# Varying a minibinder against a Streptomyces HAD hydrolase-like protein

A tryptophan on a β-strand was the landmark of this site, in a HAD hydrolase-like protein from Streptomyces. Around it lay small glycines, greasy side chains and several aspartates.

Target sequence, possibly a single domain: MVHSGHAAADDRPDGTGASLNGAWMIGDSPQADIRGAINVDAHSVWVSGGRPWTEGAYRPTHIAPDTASAIDHVVKVTG

Starting minibinder, 94 residues: MSSKKLKELEKQLKENGLSLDDDPRINGFVRMKNNGKPIDIIVPTIKLAKEFLEYSEEKYPDIELEIKPIEVFPPDENGKSISQVFKIAKKILA

Structure prediction before any mutation:
């Protein structure tokens, strides 16, 4: 379905280059933090503390075990 | 041991009626300038903001950091408050 690829209703591309797509959430709450970032198409890192991700309907851009690893990831992918 | 930026965060929180002893989530905004590129990062709690500042100042001393507490919205179960914080941060950065 080539035509629908731009609208992303079925398979939304994430690389629009918008300011919100360039912003990151670093949070430890799936519902308050990660869902909130996803709602506006921002990137997100979930700080897991060793916990597994258990939400089935949405996922963070990246999972890191701690805040240091989350920061390292953002610096790496934005540098 | 406390960094200057952590003390600045504490001062800004106090000026906005917040304290490090408050448990509620606050909404913070960190801008880092990585190789000249401003990257905007939302940290939703004082604990995460402290950890961010401490680690970044040690590991990435050449990256410029600016932290601004955002008085925006209480946290909610569906992330609407965080979504509003991103919208406000976008306006500040435009």

All structures and effects described here came from computational prediction, not measurement.

At the start, the binder's second strand paired with the backbone of target Trp24 and Ile26, while its second helix lay against the target helix bearing Thr67, Ile71 and Asp72. Each variant was compared with the parent sequence, the best design up to that point.

## Variant 1

Met32Leu, Asn34Thr and Phe86Met together left computed binding about level, and the parent sequence stayed. On the first strand, Leu32 only grazed target Val75, where methionine had packed, and Thr34 lost asparagine's hydrogen bonds to the target's Val75 backbone and Thr78. In the third helix, position 86 traded target Leu20 and Ala23 for Ala37 and Val40. New packing there and along the second strand may have offset the losses.

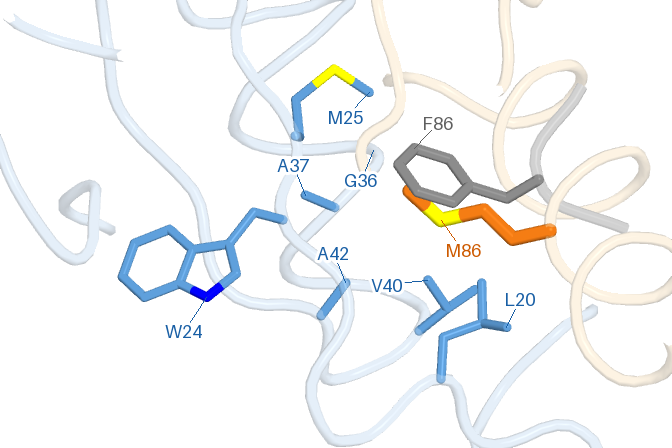
Phe86Met, with the old side chain in gray, the new one in orange and target residues, including Leu20, Ala37 and Val40, in blue. Only one of the repeated predictions is pictured each time, with dashes for its possible hydrogen bonds; only those that persist from model to model count as bonds in the text.

## Variant 2

Ile39Val, Asp40Pro and Ile82Val were predicted to be tolerated, but were not kept. The shorter valines still reached the same partners: target Thr78 from strand position 39, and target Met25 and Gly36 from helix position 82. Pro40 touched target Ala23 and retained the backbone hydrogen bond to target Trp24, presumably through its carbonyl, since proline has no amide hydrogen.

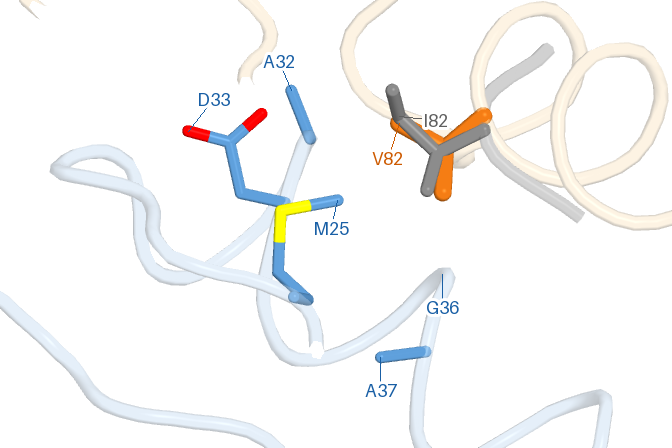
Ile82Val beside target Met25, Gly36 and Ala37.

## Variant 3

With Gly28Met, Asp40Glu and Pro44Gly, predicted affinity increased, and this variant became the parent sequence. Loop residue Pro44 had rested on target Met25, Gly27 and Asp33; glycine instead made a backbone hydrogen bond to target Ile26. Its free amide and flexibility may have extended the strand pairing. Glu40 kept the bond to target Trp24, and first-strand position 28 had no lasting contact before or after. Binder Leu48 also reached target Asp28, while binder Met32 loosened from target Val75. No single replacement could be credited.

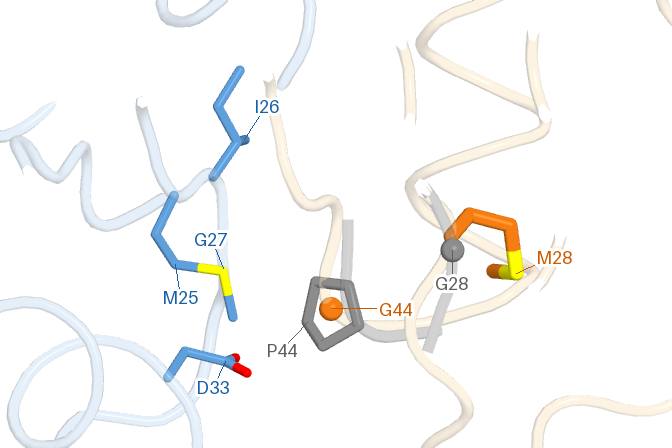
Pro44Gly and Gly28Met, shown with target Met25, Ile26, Gly27 and Asp33.

## Variant 4

Pro69Asn made little difference to the modelled interaction and was set aside. Neither residue at this loop position held on to the target, which probably explained the indifference.

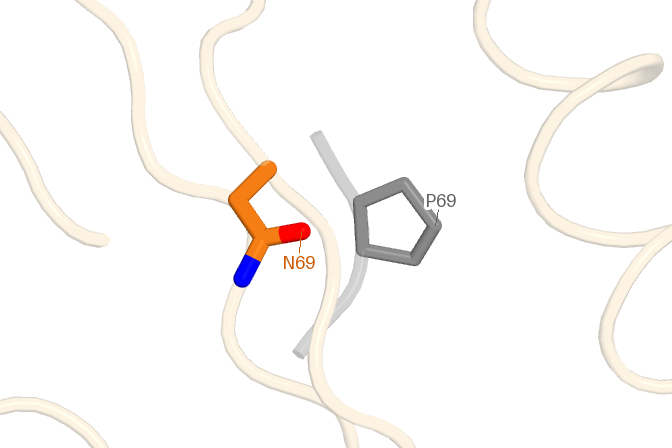
Pro69Asn, with the old binder superimposed on the new pose and no target residue near enough to draw.

## Variant 5

Computed binding went down sharply with Ile41Lys, Tyr55Trp and Asn78Phe, so the parent sequence stood. The variant could not be placed reliably on the target, leaving only the old contacts as clues. Strand residue Ile41 had packed against target Trp24 and Ile26, an unwelcoming setting for a charge. Helix residue Tyr55 had hydrogen-bonded to target Asp72, and loop residue Asn78 had touched target Arg35 and bonded through its backbone to target Asn39. Any of the replacements could have contributed.

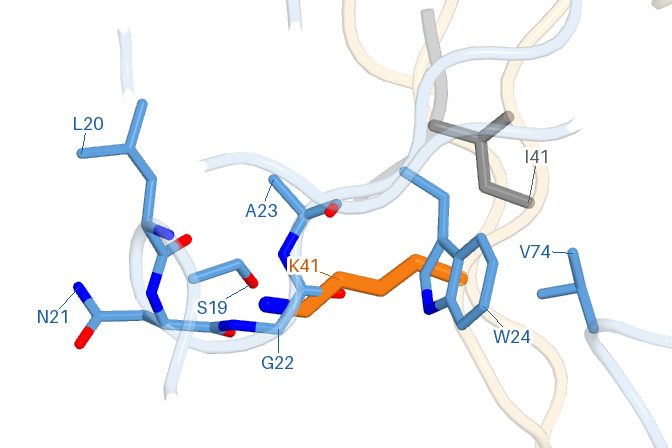
Ile41Lys near target Ala23, Trp24 and Val74, with the variant superimposed on the earlier design's pose.

## Variant 6

The combination of Met32Trp, Tyr55Trp and Ser56Val was predicted to impair binding and was dropped. Trp55 still covered target Ala68, Ile71 and Asp72 but, lacking tyrosine's hydroxyl, no longer hydrogen-bonded to the aspartate. Next to it, Val56 lost serine's faint contact with target Ile71. Trp32 packed more fully against target Val75, yet binder Phe52 slipped off target Ile26. The missing hydrogen bond was one plausible cost among several.

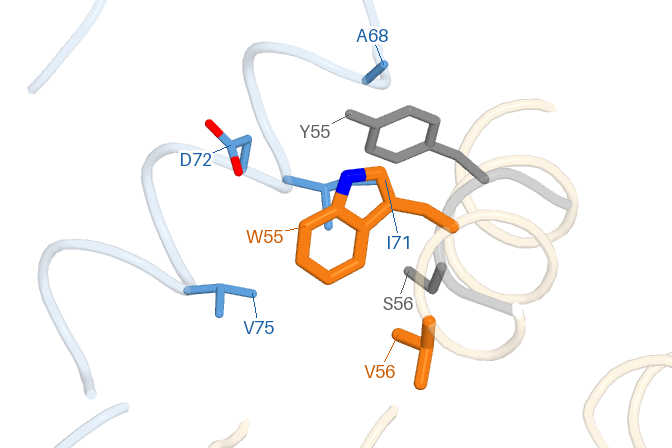
Tyr55Trp and Ser56Val opposite target Ala68, Ile71, Asp72 and Val75.

## Variant 7

Ile42Phe left predicted affinity essentially unchanged, and isoleucine was retained. The ring preserved the strand's backbone bonds to target Trp24 and Ile26 and its packing on target Met25, while also reaching target Leu20 and Ala23. There seemed to be room here, but filling it brought no clear benefit.

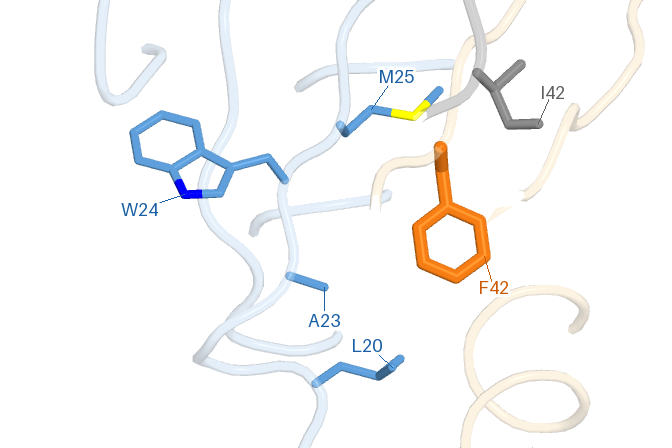
Ile42Phe among target Leu20, Ala23, Trp24 and Met25.

## Variant 8

The modelled interaction got weaker with Ile42Met, Phe52Tyr and Ile63Phe, and none was carried forward. Met42 kept the strand pairing and spread across target Leu20, Ala23, Trp24 and Met25. In a loop, Phe63 met target Val75 just as isoleucine had. In the second helix, however, Tyr52 held only target Ile71, losing phenylalanine's contact with target Ile26, and the binder shifted. A hydroxyl may have suited that greasy spot poorly, though it was not tested alone.

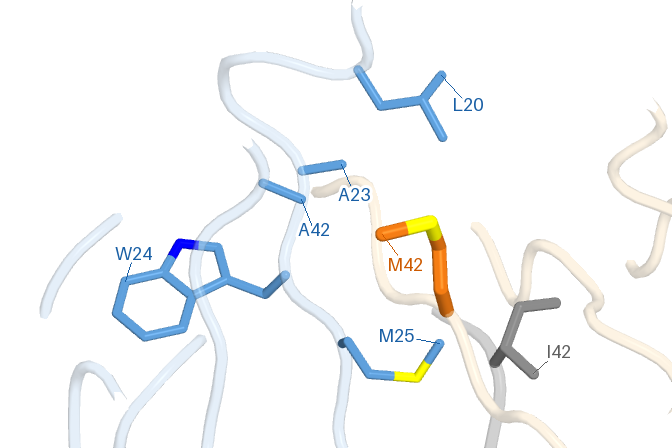
Ile42Met with target Leu20, Ala23, Trp24 and Met25.

## Variant 9

Leu48Asn was predicted to be damaging, so leucine stayed. From the second helix, leucine had lain against target Gly27 and Asp28, whereas the polar asparagine found no stable partner. The binder moved, losing its Arg25 salt bridge to target Asp28 and its Gly44 bond to target Ile26. A nonpolar side chain lying over the small glycine apparently helped seat the neighbouring contacts too.

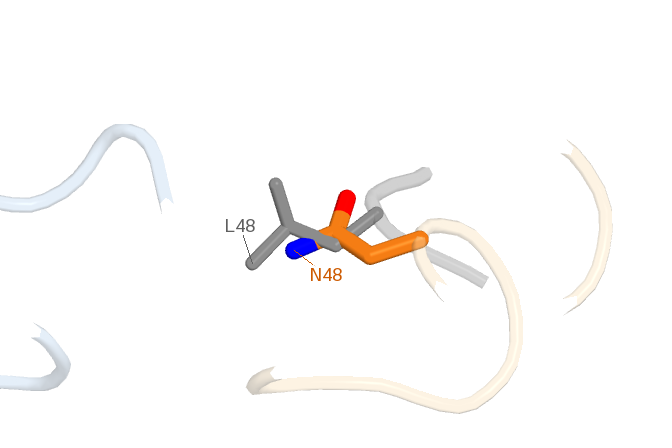
Leu48Asn, with the old binder overlaid on the new pose and no target residue within drawing range.

## Variant 10

Ser56Ile was predicted to be advantageous and joined the parent sequence. Serine had only brushed target Ile71 from the second helix; isoleucine packed against it, probably burying more nonpolar surface. The shorter valine in variant 6 had made no such contact, suggesting that reach mattered, although other replacements clouded that comparison. Binder Leu48 also gained target Thr67, while binder Ile41 let go of target Trp24 and Ile26.

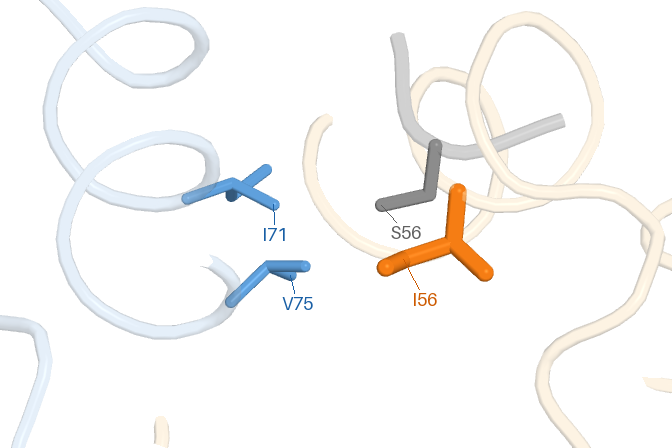
Ser56Ile facing target Ile71 and Val75.

## Variant 11

Predicted affinity decreased steeply with Phe52Pro, which was discarded. Phenylalanine had spanned target Ile26 and Ile71, but proline reached only target Thr67. The binder shifted, and its Asn34 lost the hydrogen bonds to target Val75 and Thr78. Proline both removed a large hydrophobic surface and probably disturbed the helix, since it cannot donate a backbone hydrogen bond.

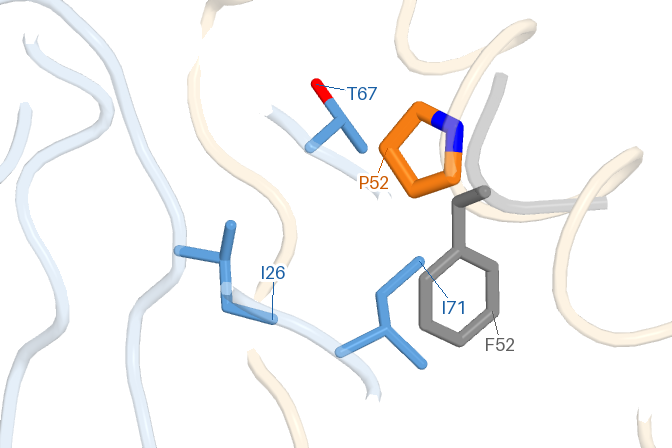
Phe52Pro alongside target Ile26, Thr67 and Ile71.

## Variant 12

Leu48His made the modelled interaction much weaker and was not adopted. Leucine had by now been nestled among target Gly27, Asp28, Val47 and Thr67. Histidine kept only Asp28, and the binder changed position. Like asparagine before it, a polar side chain with a flat end seemed a poor substitute for leucine's branched hydrocarbon.

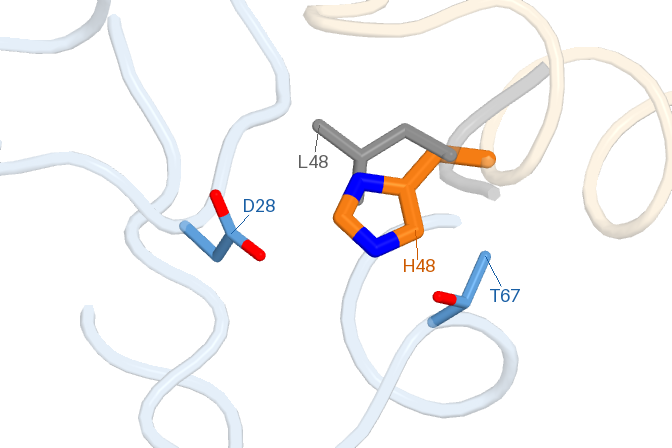
Leu48His near target Asp28 and Thr67, with the old binder overlaid on the new pose.

## Variant 13

For Glu51Leu, Phe52Ser and Ala89Leu, computed binding went down, and the parent sequence remained. In the second helix, Leu51 still touched target Thr67 but could not hydrogen-bond to it as glutamate had. The small Ser52 kept target Ile71 and lost target Ile26. In the third helix, Leu89 gave up alanine's contact with target Leu20 despite being larger. Binder Asn34 also lost its hydrogen bonds, so the cost may have been shared.

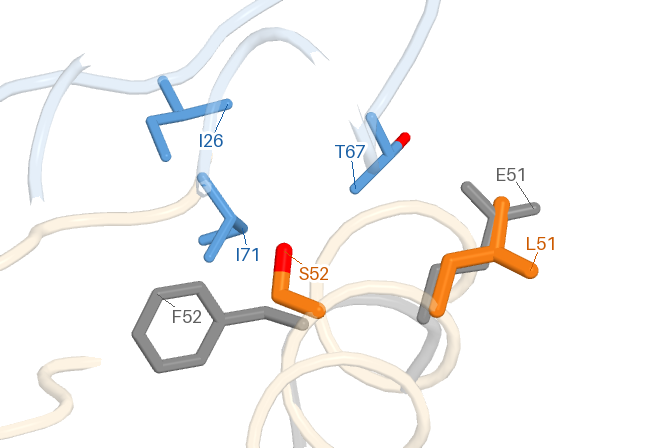
Phe52Ser and Glu51Leu by target Ile26, Thr67 and Ile71.

## Variant 14

Asn35His, Phe52Val and Phe86Glu together were predicted to impair binding and were left behind. Loop position 35 lost only a marginal contact with target Gly79. Val52 touched target Ile71 but missed target Ile26, and binder Asn34 again lost its hydrogen bonds. Phe86 had covered target Met25, Gly36, Ala37 and Val40, of which glutamate retained only Val40. Shrinking one hydrophobic side chain and putting a charge in place of another were both likely liabilities.

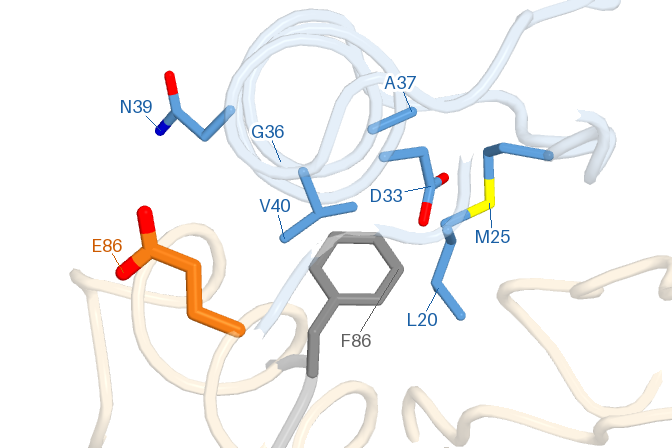
Phe86Glu with target Met25, Gly36, Ala37 and Val40.

## Variant 15

Ile46Val was predicted to be tolerated, with no real gain, and isoleucine stayed. This second-helix position had no persistent target contact with either side chain, so trimming a carbon presumably changed little.

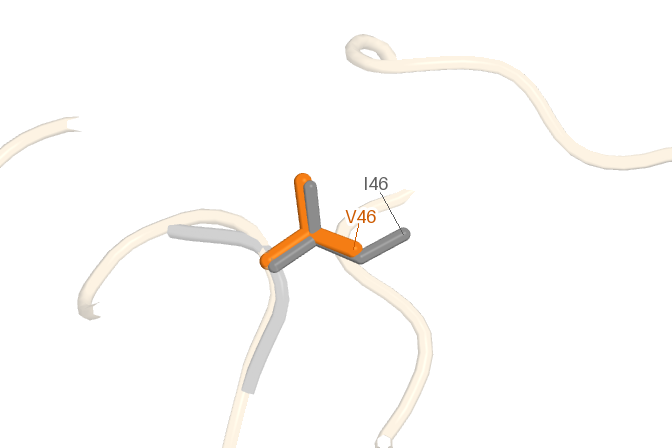
Ile46Val, with no target residue close enough to show.

## Variant 16

With Ile39His, Glu40Phe and Gly44Tyr, predicted affinity decreased greatly, and the parent sequence was kept. His39 still packed on target Thr78 and added hydrogen bonds to the target backbone at Gly22 and Thr78. Phe40 matched glutamate's contacts with target Ala23 and Trp24. Tyr44 preserved the backbone bond to target Ile26 and also leaned on target Asp33. These contacts did not explain the decline.

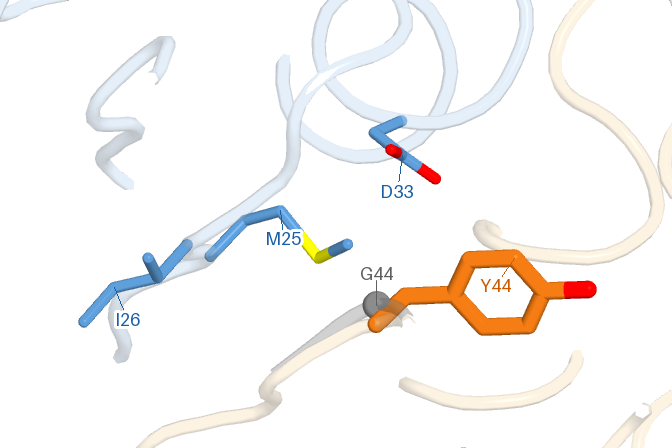
Gly44Tyr next to target Met25, Ile26 and Asp33.

## What the target wanted

The best design was variant 10, which carried Gly28Met, Asp40Glu, Pro44Gly and Ser56Ile. It had a confidently modelled interface and was predicted to bind better than the starting design.

Final sequence: MSSKKLKELEKQLKENGLSLDDDPRINMFVRMKNNGKPIEIIVGTIKLAKEFLEYIEEKYPDIELEIKPIEVFPPDENGKSISQVFKIAKKILA

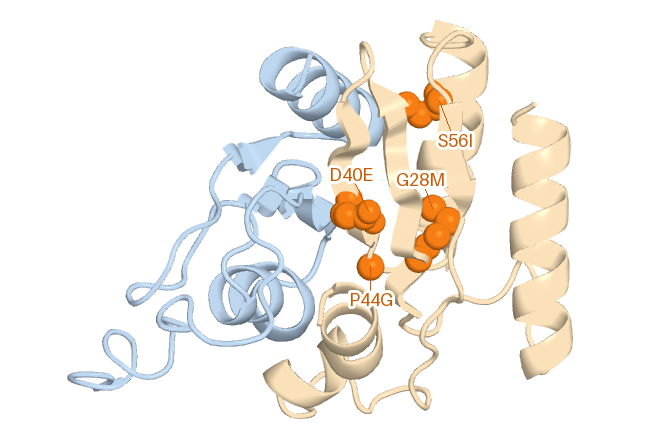
The final complex, with the target in pale blue, the binder in pale orange and side chains that differ from the start as orange spheres.

The predictions favored a binder strand paired through positions 40, 42 and 44 with the backbone of target Trp24 and Ile26. Positions 40 and 42 accepted different side chains, while glycine at 44 was favored as part of a combination.

The clearest preferences were for hydrophobic side chains on the second helix: Leu48 over target Gly27, Phe52 spanning target Ile26 and Ile71, and Ile56 reaching target Ile71. On the third helix, position 86 appeared to suit a large nonpolar residue.

Polar contacts bordered this core. Binder Arg25 paired with target Asp28 and Asp33, binder Glu51 with target Thr67, and binder Tyr55, Lys59 and Tyr60 with target Asp72, although none was tested alone.

The predictions argued against asparagine or histidine at binder position 48 and proline at 52. Less certainly, they disfavored other departures from Phe52, tryptophan at 55, and a charge at 41 or 86.